Redesigning a nanobody against elongation factor P

The site considered here, on elongation factor P from Sphingomonadales, poses a problem of mixed chemistry. Aliphatic side chains lie among acids, bases and exposed backbone. A binder must cover the nonpolar surface while supplying partners for the polar groups it shields from water.

Target sequence: MPILVAAVCLAAPAPALSQSGAPLTTLPVGRYQCSLPGDAGGAAWVPIEELRFSIKNASRYLSPQGDGTYLMRGKELVFTRGPLKDQRFQRMGTSILRKIGVDGSLSRLRCVRTGPLQ

Starting nanobody (VHH) sequence: QVQLQESGGGLVQAGGSLRLSCAASGTTANVLLQGWYRQAPGKQREWVAGILDSGSKFYADFVKGRFTISRDNAKNTVFLQMNSLKPEDTAVYYCNRYYETDSGPVKPWGKGTQVTVSS

All structures and binding outcomes here are computed predictions, with no measured affinities behind them. Residues are numbered sequentially along each chain, not by an antibody scheme. Every substitution is in the binder and is made on the current lead, the best design so far.

1. As long as Leu32→Tyr, Phe58→Gln and Glu100→Asp are included together, the binder is predicted to outbind the starting design. In CDR1, Leu32 touches only target Ser107, whereas Tyr32 hydrogen-bonds to it and also packs against target Leu36, Ile48, Lys99 and Leu109. In CDR2, Gln58 keeps target Gln65 but gives up Leu51 and Leu84. In CDR3, the shorter Asp100 preserves the salt bridge to target Arg108, loses the bond to its backbone and meets Leu36. The broader coverage may help, although no substitution is isolated. All three are carried forward.

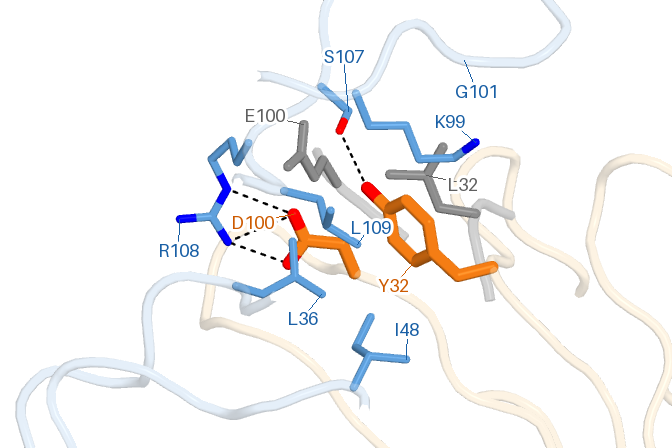
Leu32→Tyr and Glu100→Asp near target Leu36, Ile48, Lys99, Ser107, Arg108 and Leu109, with old side chains gray, new ones orange and target residues blue. These views use one predicted model apiece and draw its polar contacts as dashes; the description keeps to bonds found in a majority of the models.

2. For Tyr59→Lys, the computed verdict is inconsequential. Both side chains only graze target Gln65, so this CDR2 position probably offers little for either a ring or a charge to do. The current lead stands.

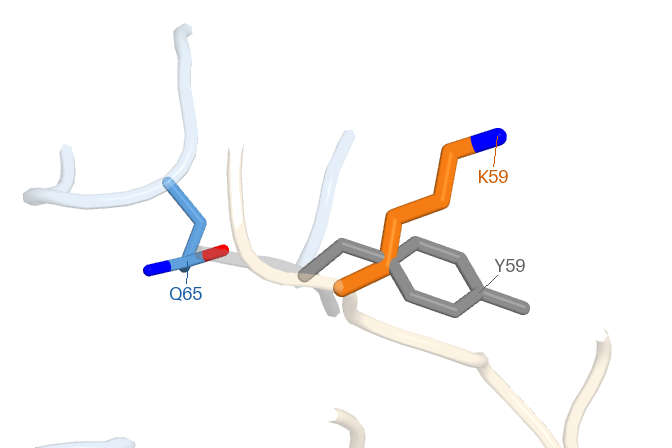
Tyr59→Lys beside target Gln65.

3. In summary, Gly104→Ala is a large predicted setback. Gly104 in CDR3 lies lightly against target Pro37 and Arg108, while alanine makes no lasting contact. The binder shifts, and its Tyr32 loses target Leu36 and the hydrogen bond to Ser107. The loop may need glycine's small size or its unusual backbone freedom. Glycine is retained.

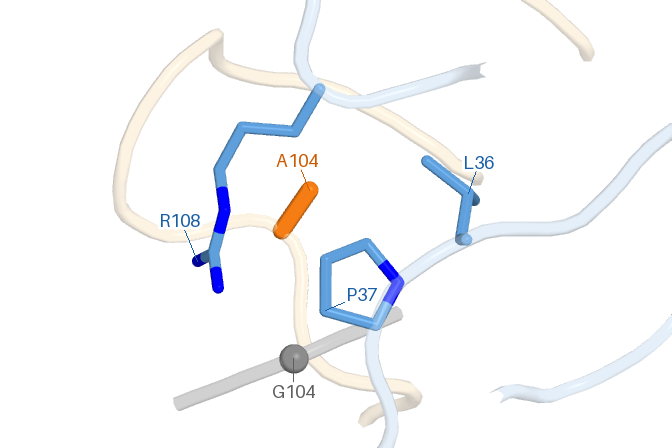
Gly104→Ala near target Leu36, Pro37 and Arg108.

4. The modelled interface after Tyr32→Phe and Tyr59→Ala is plausibly as stable as before. Phe32 keeps target Leu36 and Ile48 but loses Lys99, Leu109 and, lacking a hydroxyl, the bond to Ser107. Ala59 drops a marginal contact with target Gln65. Neither the hydroxyl at 32 nor the ring at 59 seems essential, but the current lead is unchanged.

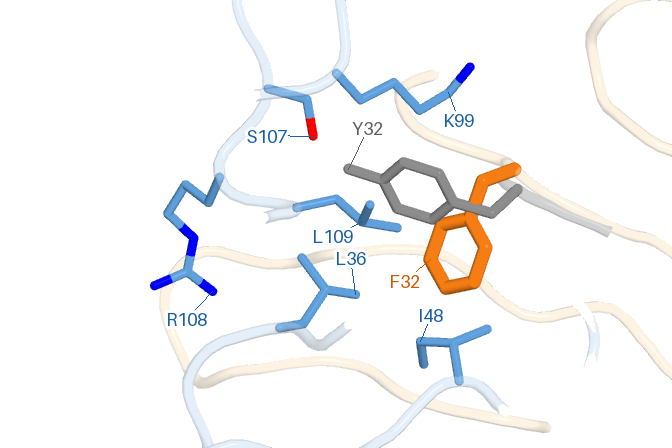
Tyr32→Phe among target Leu36, Ile48, Lys99, Ser107 and Leu109.

5. In simulations of the complex, the variant with Leu33→Gly and Thr101→Asp binds far less favorably than the current lead. It finds no reliable placement, so only the former contacts can guide us. Leu33 in CDR1 rests against target Glu50, and Thr101 in CDR3 bonds through its backbone to target Arg108. Glycine removes packing and loosens the chain, while aspartate adds charge to an already acidic loop. Either could be responsible, and neither is kept.

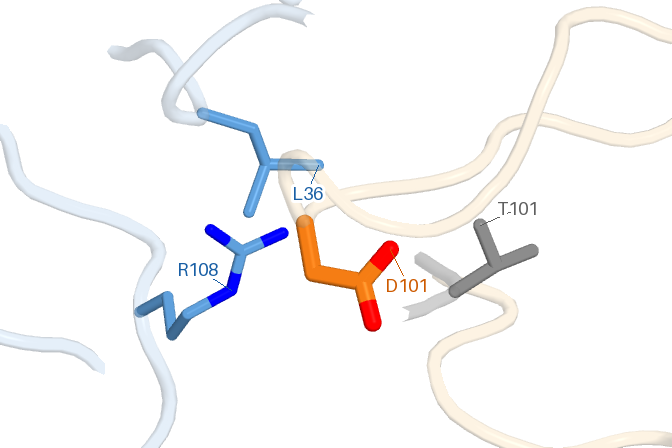
Thr101→Asp near target Leu36 and Arg108, with the variant laid onto the earlier design's pose.

6. With Leu33→Lys and Pro105→Phe included, the binder is expected to underperform the current lead by a wide margin. No dependable complex emerges. Lysine would seem to complement target Glu50, which Leu33 touches, but the bulky phenylalanine may not fit where Pro105 of CDR3 meets target Leu36 and Val46. Their effects cannot be separated, and both are discarded.

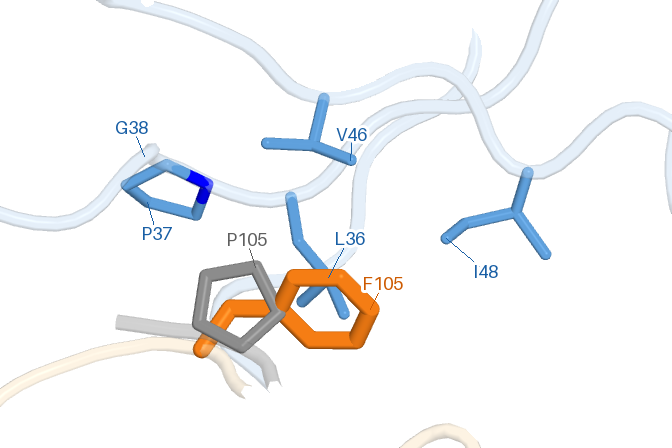
Pro105→Phe near target Leu36, Pro37, Val46 and Ile48.

7. The predicted verdict on Ser56→Phe with Ser103→Lys is strongly detrimental. In CDR2, Ser56 hydrogen-bonds to the backbone of target Lys85, a bond that Phe56 trades for packing on Gly82, Pro83 and Lys85. The binder's Ser54 also loses its bond to target Gln87. In CDR3, Lys103 merely brushes target Asp39, as serine does, and forms no salt bridge. The added packing may be poor compensation for the lost polar bonds. The pair is dropped.

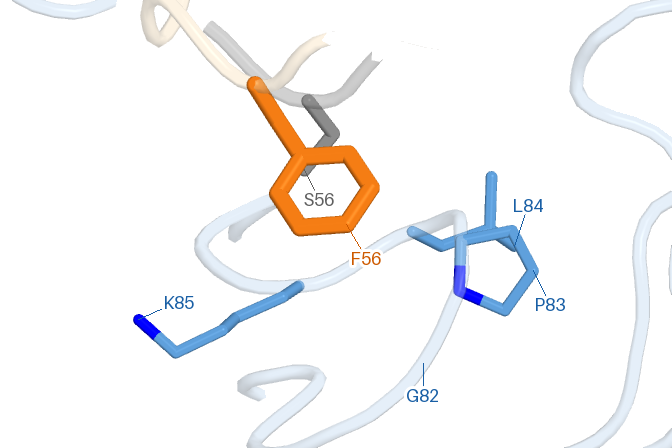
Ser56→Phe beside target Gly82, Pro83, Leu84 and Lys85.

8. Taken together, Leu33→Phe, Asp53→Met and Ser103→Arg amount to a major computed setback. The binding geometry becomes uncertain. In the current lead, Asp53 of CDR2 forms a salt bridge with target Lys99, hydrogen-bonds to Gln87 and packs on Val102. Methionine could replace only the packing. That is a plausible cause, but the larger side chains near target Glu50 and Asp39 may also contribute. None is kept.

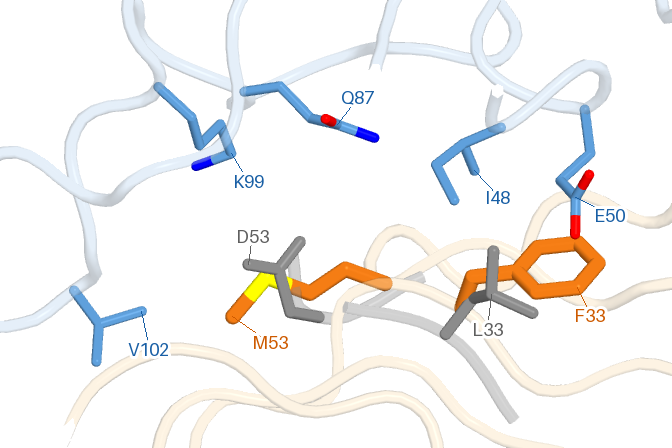
Asp53→Met and Leu33→Phe near target Ile48, Glu50, Gln87, Lys99 and Val102.

9. After Asp53→Ser and Ser56→Gln, the interface is predicted to be much less stable. The model cannot settle on an arrangement, even though both replacements are polar. Serine lacks the charge that pairs with target Lys99, and glutamine may be too long to reproduce the bond to the target's Lys85 backbone. The current lead remains.

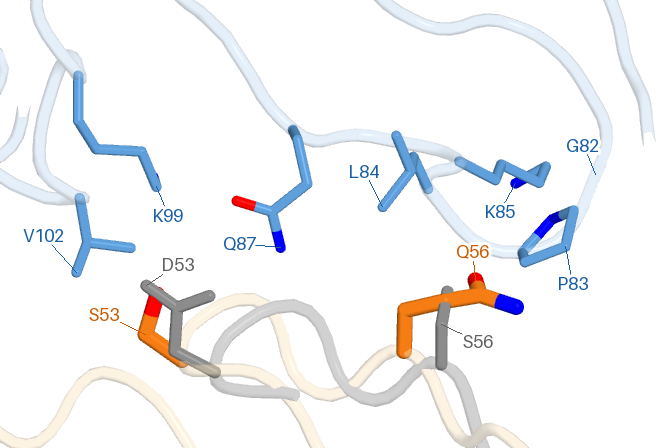
Ser56→Gln and Asp53→Ser near target Pro83, Lys85, Gln87, Lys99 and Val102.

10. In simulations, the Gln58→Asn variant binds about as favorably as the current lead. The shorter amide leaves target Gln65 to pack on Pro83 and hydrogen-bond to its backbone, while the binder's Ser56 gains packing on target Lys85. One set of contacts apparently substitutes for the other. Glutamine stays.

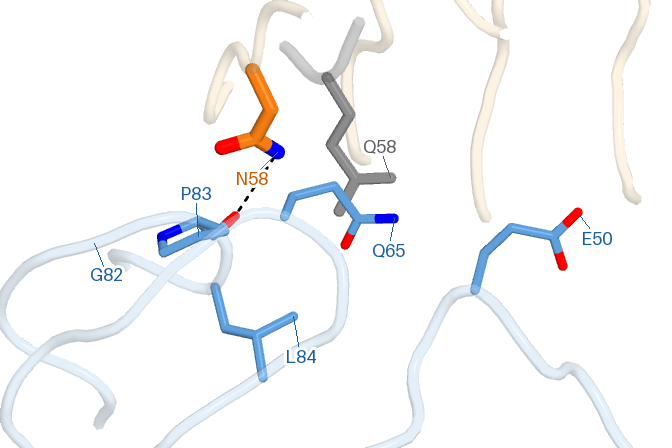
Gln58→Asn among target Glu50, Gln65, Pro83 and Leu84.

11. As long as Asp53→His is present, the binder is predicted to fall far short of the current lead. No credible bound structure is obtained, and here the substitution stands alone. Histidine is bulkier and cannot offer a carboxylate to target Lys99 and Gln87. Together with the methionine and serine variants, this suggests that the site needs a compact acid. Aspartate is retained.

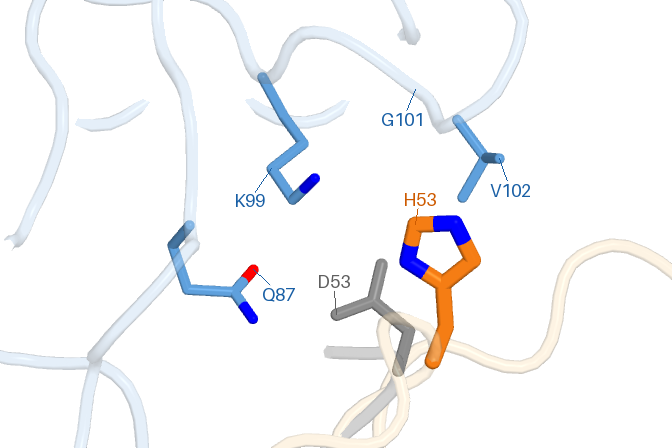
Asp53→His near target Gln87, Lys99 and Val102.

12. For Pro105→Ala, the computed verdict is beneficial. Alanine preserves the packing on target Leu36 and Val46 and adds a backbone-to-backbone hydrogen bond with Pro37. Proline has no amide hydrogen to donate, so freeing this group is a likely explanation, and alanine does so without the bulk of the phenylalanine in trial 6. Elsewhere, the binder's Leu33 reaches target Ile48, and its Gln58 and Tyr98 gain bonds to the target backbone at Glu50 and Leu36, although two other backbone bonds lapse. This variant becomes the current lead.

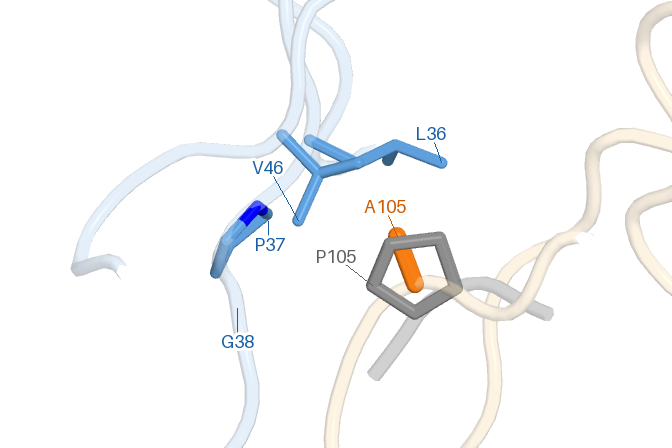
Pro105→Ala beside target Leu36, Pro37, Gly38 and Val46.

13. In summary, Tyr98→Ile with Lys107→Ser is a severe predicted setback. Tyr98 in CDR3 hydrogen-bonds to the target backbone at Leu36 and Val46 and packs along Leu36, Val46, Pro47 and Ile48. Isoleucine keeps only the packing on Leu36 and Ile48. The binder's Lys107 touches target Val46 and bonds to the Pro47 backbone, whereas serine does neither. The bond from Ala105 to target Pro37 also disappears. The combined losses may loosen CDR3, but neither substitution can be blamed alone. Both are rejected.

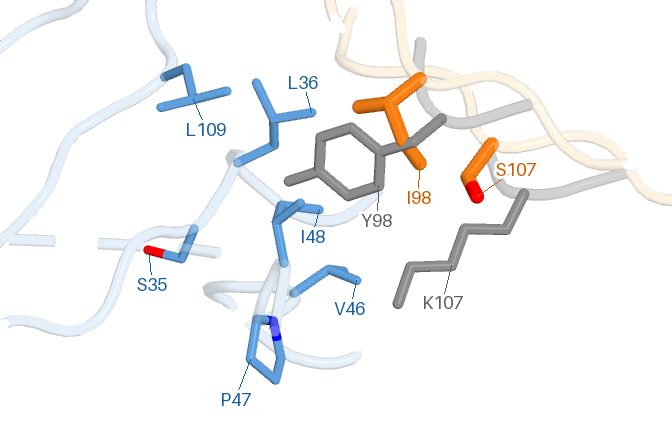
Tyr98→Ile and Lys107→Ser near target Leu36, Val46, Pro47 and Ile48.

14. The modelled interface after Leu52→Ile is plausibly less stable. In CDR2, isoleucine keeps target Leu51 and adds Leu84 and Gln87, and nearby serines gain bonds to the target backbone. However, the binder's Asp53 and Ser54 both lose their hydrogen bonds to target Gln87. Branching closer to the backbone may disturb this polar network at a cost that the new contacts do not repay. Leucine stays.

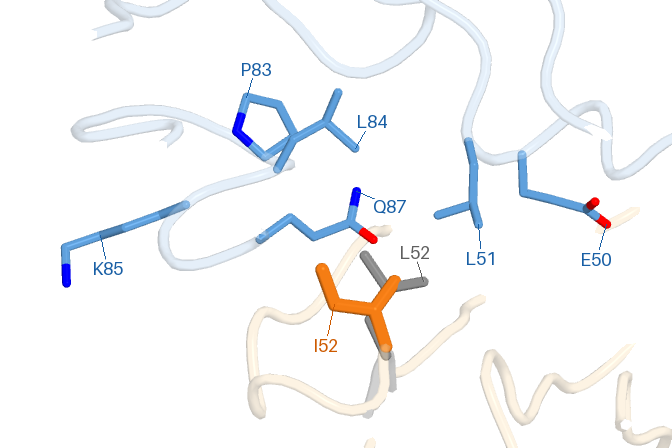
Leu52→Ile among target Leu51, Leu84, Lys85 and Gln87.

15. In simulations, the variant with Ser54→Leu, Tyr59→His and Thr101→Val binds much less favorably than the current lead. Leu54 still packs on target Asp86 and reaches Val102, but cannot make serine's hydrogen bond to Gln87. His59 loses a faint contact with target Gln65, and Val101 keeps the backbone bond to target Arg108. The binder's Tyr32 and Gln58 also lose hydrogen bonds. Placing a hydrocarbon in the polar network is a reasonable suspect, though unproven. None of the three is adopted.

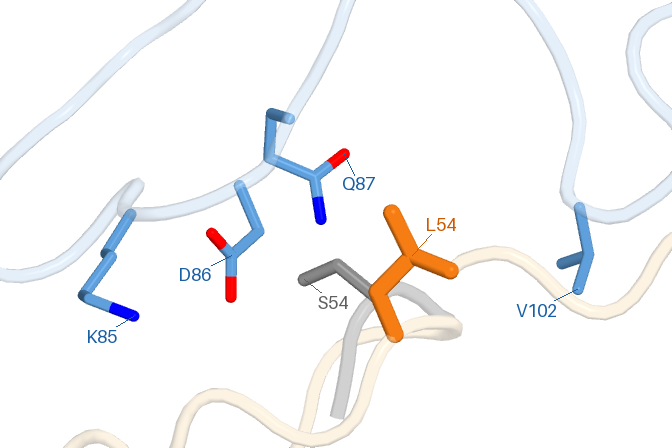
Ser54→Leu near target Lys85, Asp86, Gln87 and Val102.

16. With Leu33→Arg and Asp102→Ala included, the binder is expected to outbind the current lead. Arginine retains leucine's packing on target Ile48 and Glu50 and adds a salt bridge to Glu50, using both its hydrocarbon stem and its charged tip. In CDR3, Ala102 only skims target Arg108, as aspartate does. The salt bridge is the likeliest benefit, but it is not isolated, and the lysine of trial 6 is no clean comparison because it came with Phe105. Both substitutions are carried forward.

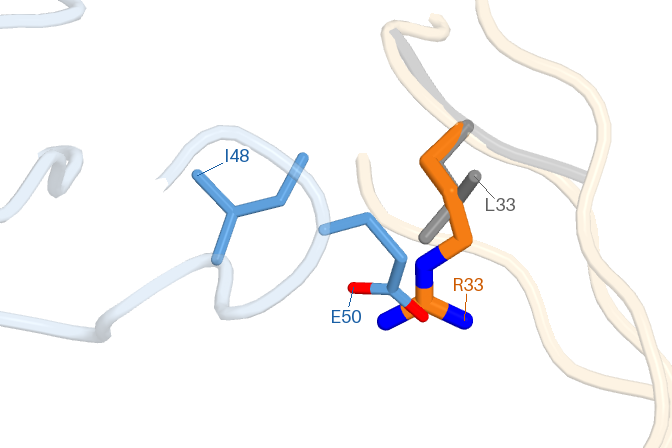
Leu33→Arg beside target Ile48 and Glu50.

17. The predicted verdict on Tyr32→Ile, Ser54→Thr and Tyr98→Ile is inconsequential. Ile32 retains only target Leu109, and Ile98 only target Ile48. Thr54 packs on target Asp86 and Gln87 without serine's hydrogen bond. The binder's Asp100 and Ala102 gain bonds to target Ser107 and Arg108, respectively, but the contacts do not readily explain why so many losses are tolerated. The result cautions against blaming Ile98 alone in trial 13, or just the lost Ser54 bond in trial 15. The current lead stands.

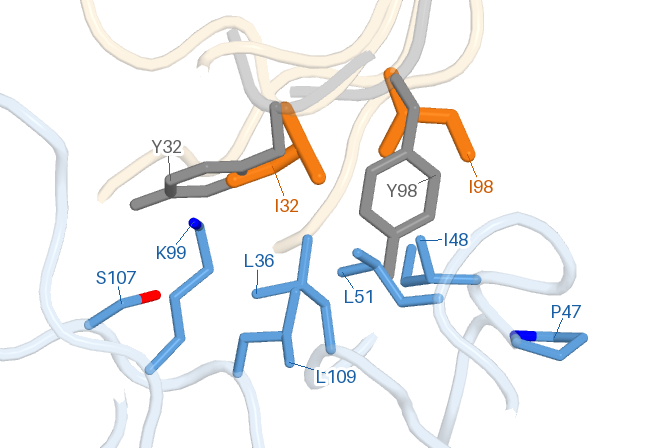
Tyr98→Ile and Tyr32→Ile near target Leu36, Pro47, Ile48, Lys99, Ser107 and Leu109.

The best design overall is that of trial 16, carrying Leu32→Tyr, Leu33→Arg, Phe58→Gln, Glu100→Asp, Asp102→Ala and Pro105→Ala. It is predicted to bind far better than the starting nanobody, with a confidently modelled interface.

Final sequence: QVQLQESGGGLVQAGGSLRLSCAASGTTANVYRQGWYRQAPGKQREWVAGILDSGSKQYADFVKGRFTISRDNAKNTVFLQMNSLKPEDTAVYYCNRYYDTASGAVKPWGKGTQVTVSS

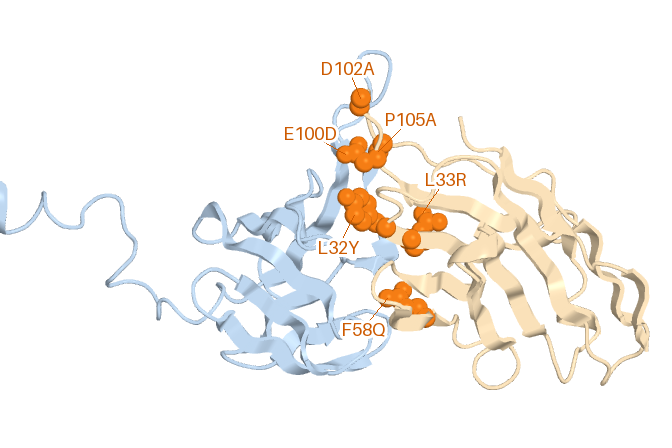
The final complex, with the target pale blue, the binder pale orange and side chains that differ from the start shown as orange spheres.

Against this target, the predictions favor a binder that matches the site's charges. Asp53, facing target Lys99 and Gln87, is the best-supported requirement. Arg33 pairs with target Glu50 and Asp100 with target Arg108, although each was introduced alongside other substitutions. Around Asp53, the favored CDR2 has leucine at 52, small hydroxyl-bearing residues at 54 and 56, and an amide at 58.

Along the target surface formed by Leu36, Pro37 and Val46, the predictions favor glycine at binder position 104 and a small residue with a free backbone amide at 105, with Lys107 left in place. Tyrosines at 32 and 98 cover this region and its neighbors broadly, yet appear replaceable in some combinations. Position 59 tolerates lysine or alanine.

The clearest changes to avoid are removing the acid at 53, adding a side chain at 104 and placing isoleucine at 52. Bulky residues at 54, 56, 103 and 105, and replacements for Thr101, are also suspect, though only from combined trials. Extra packing is not enough to improve predicted binding when it comes at the expense of the polar network around target Gln87 and Lys99.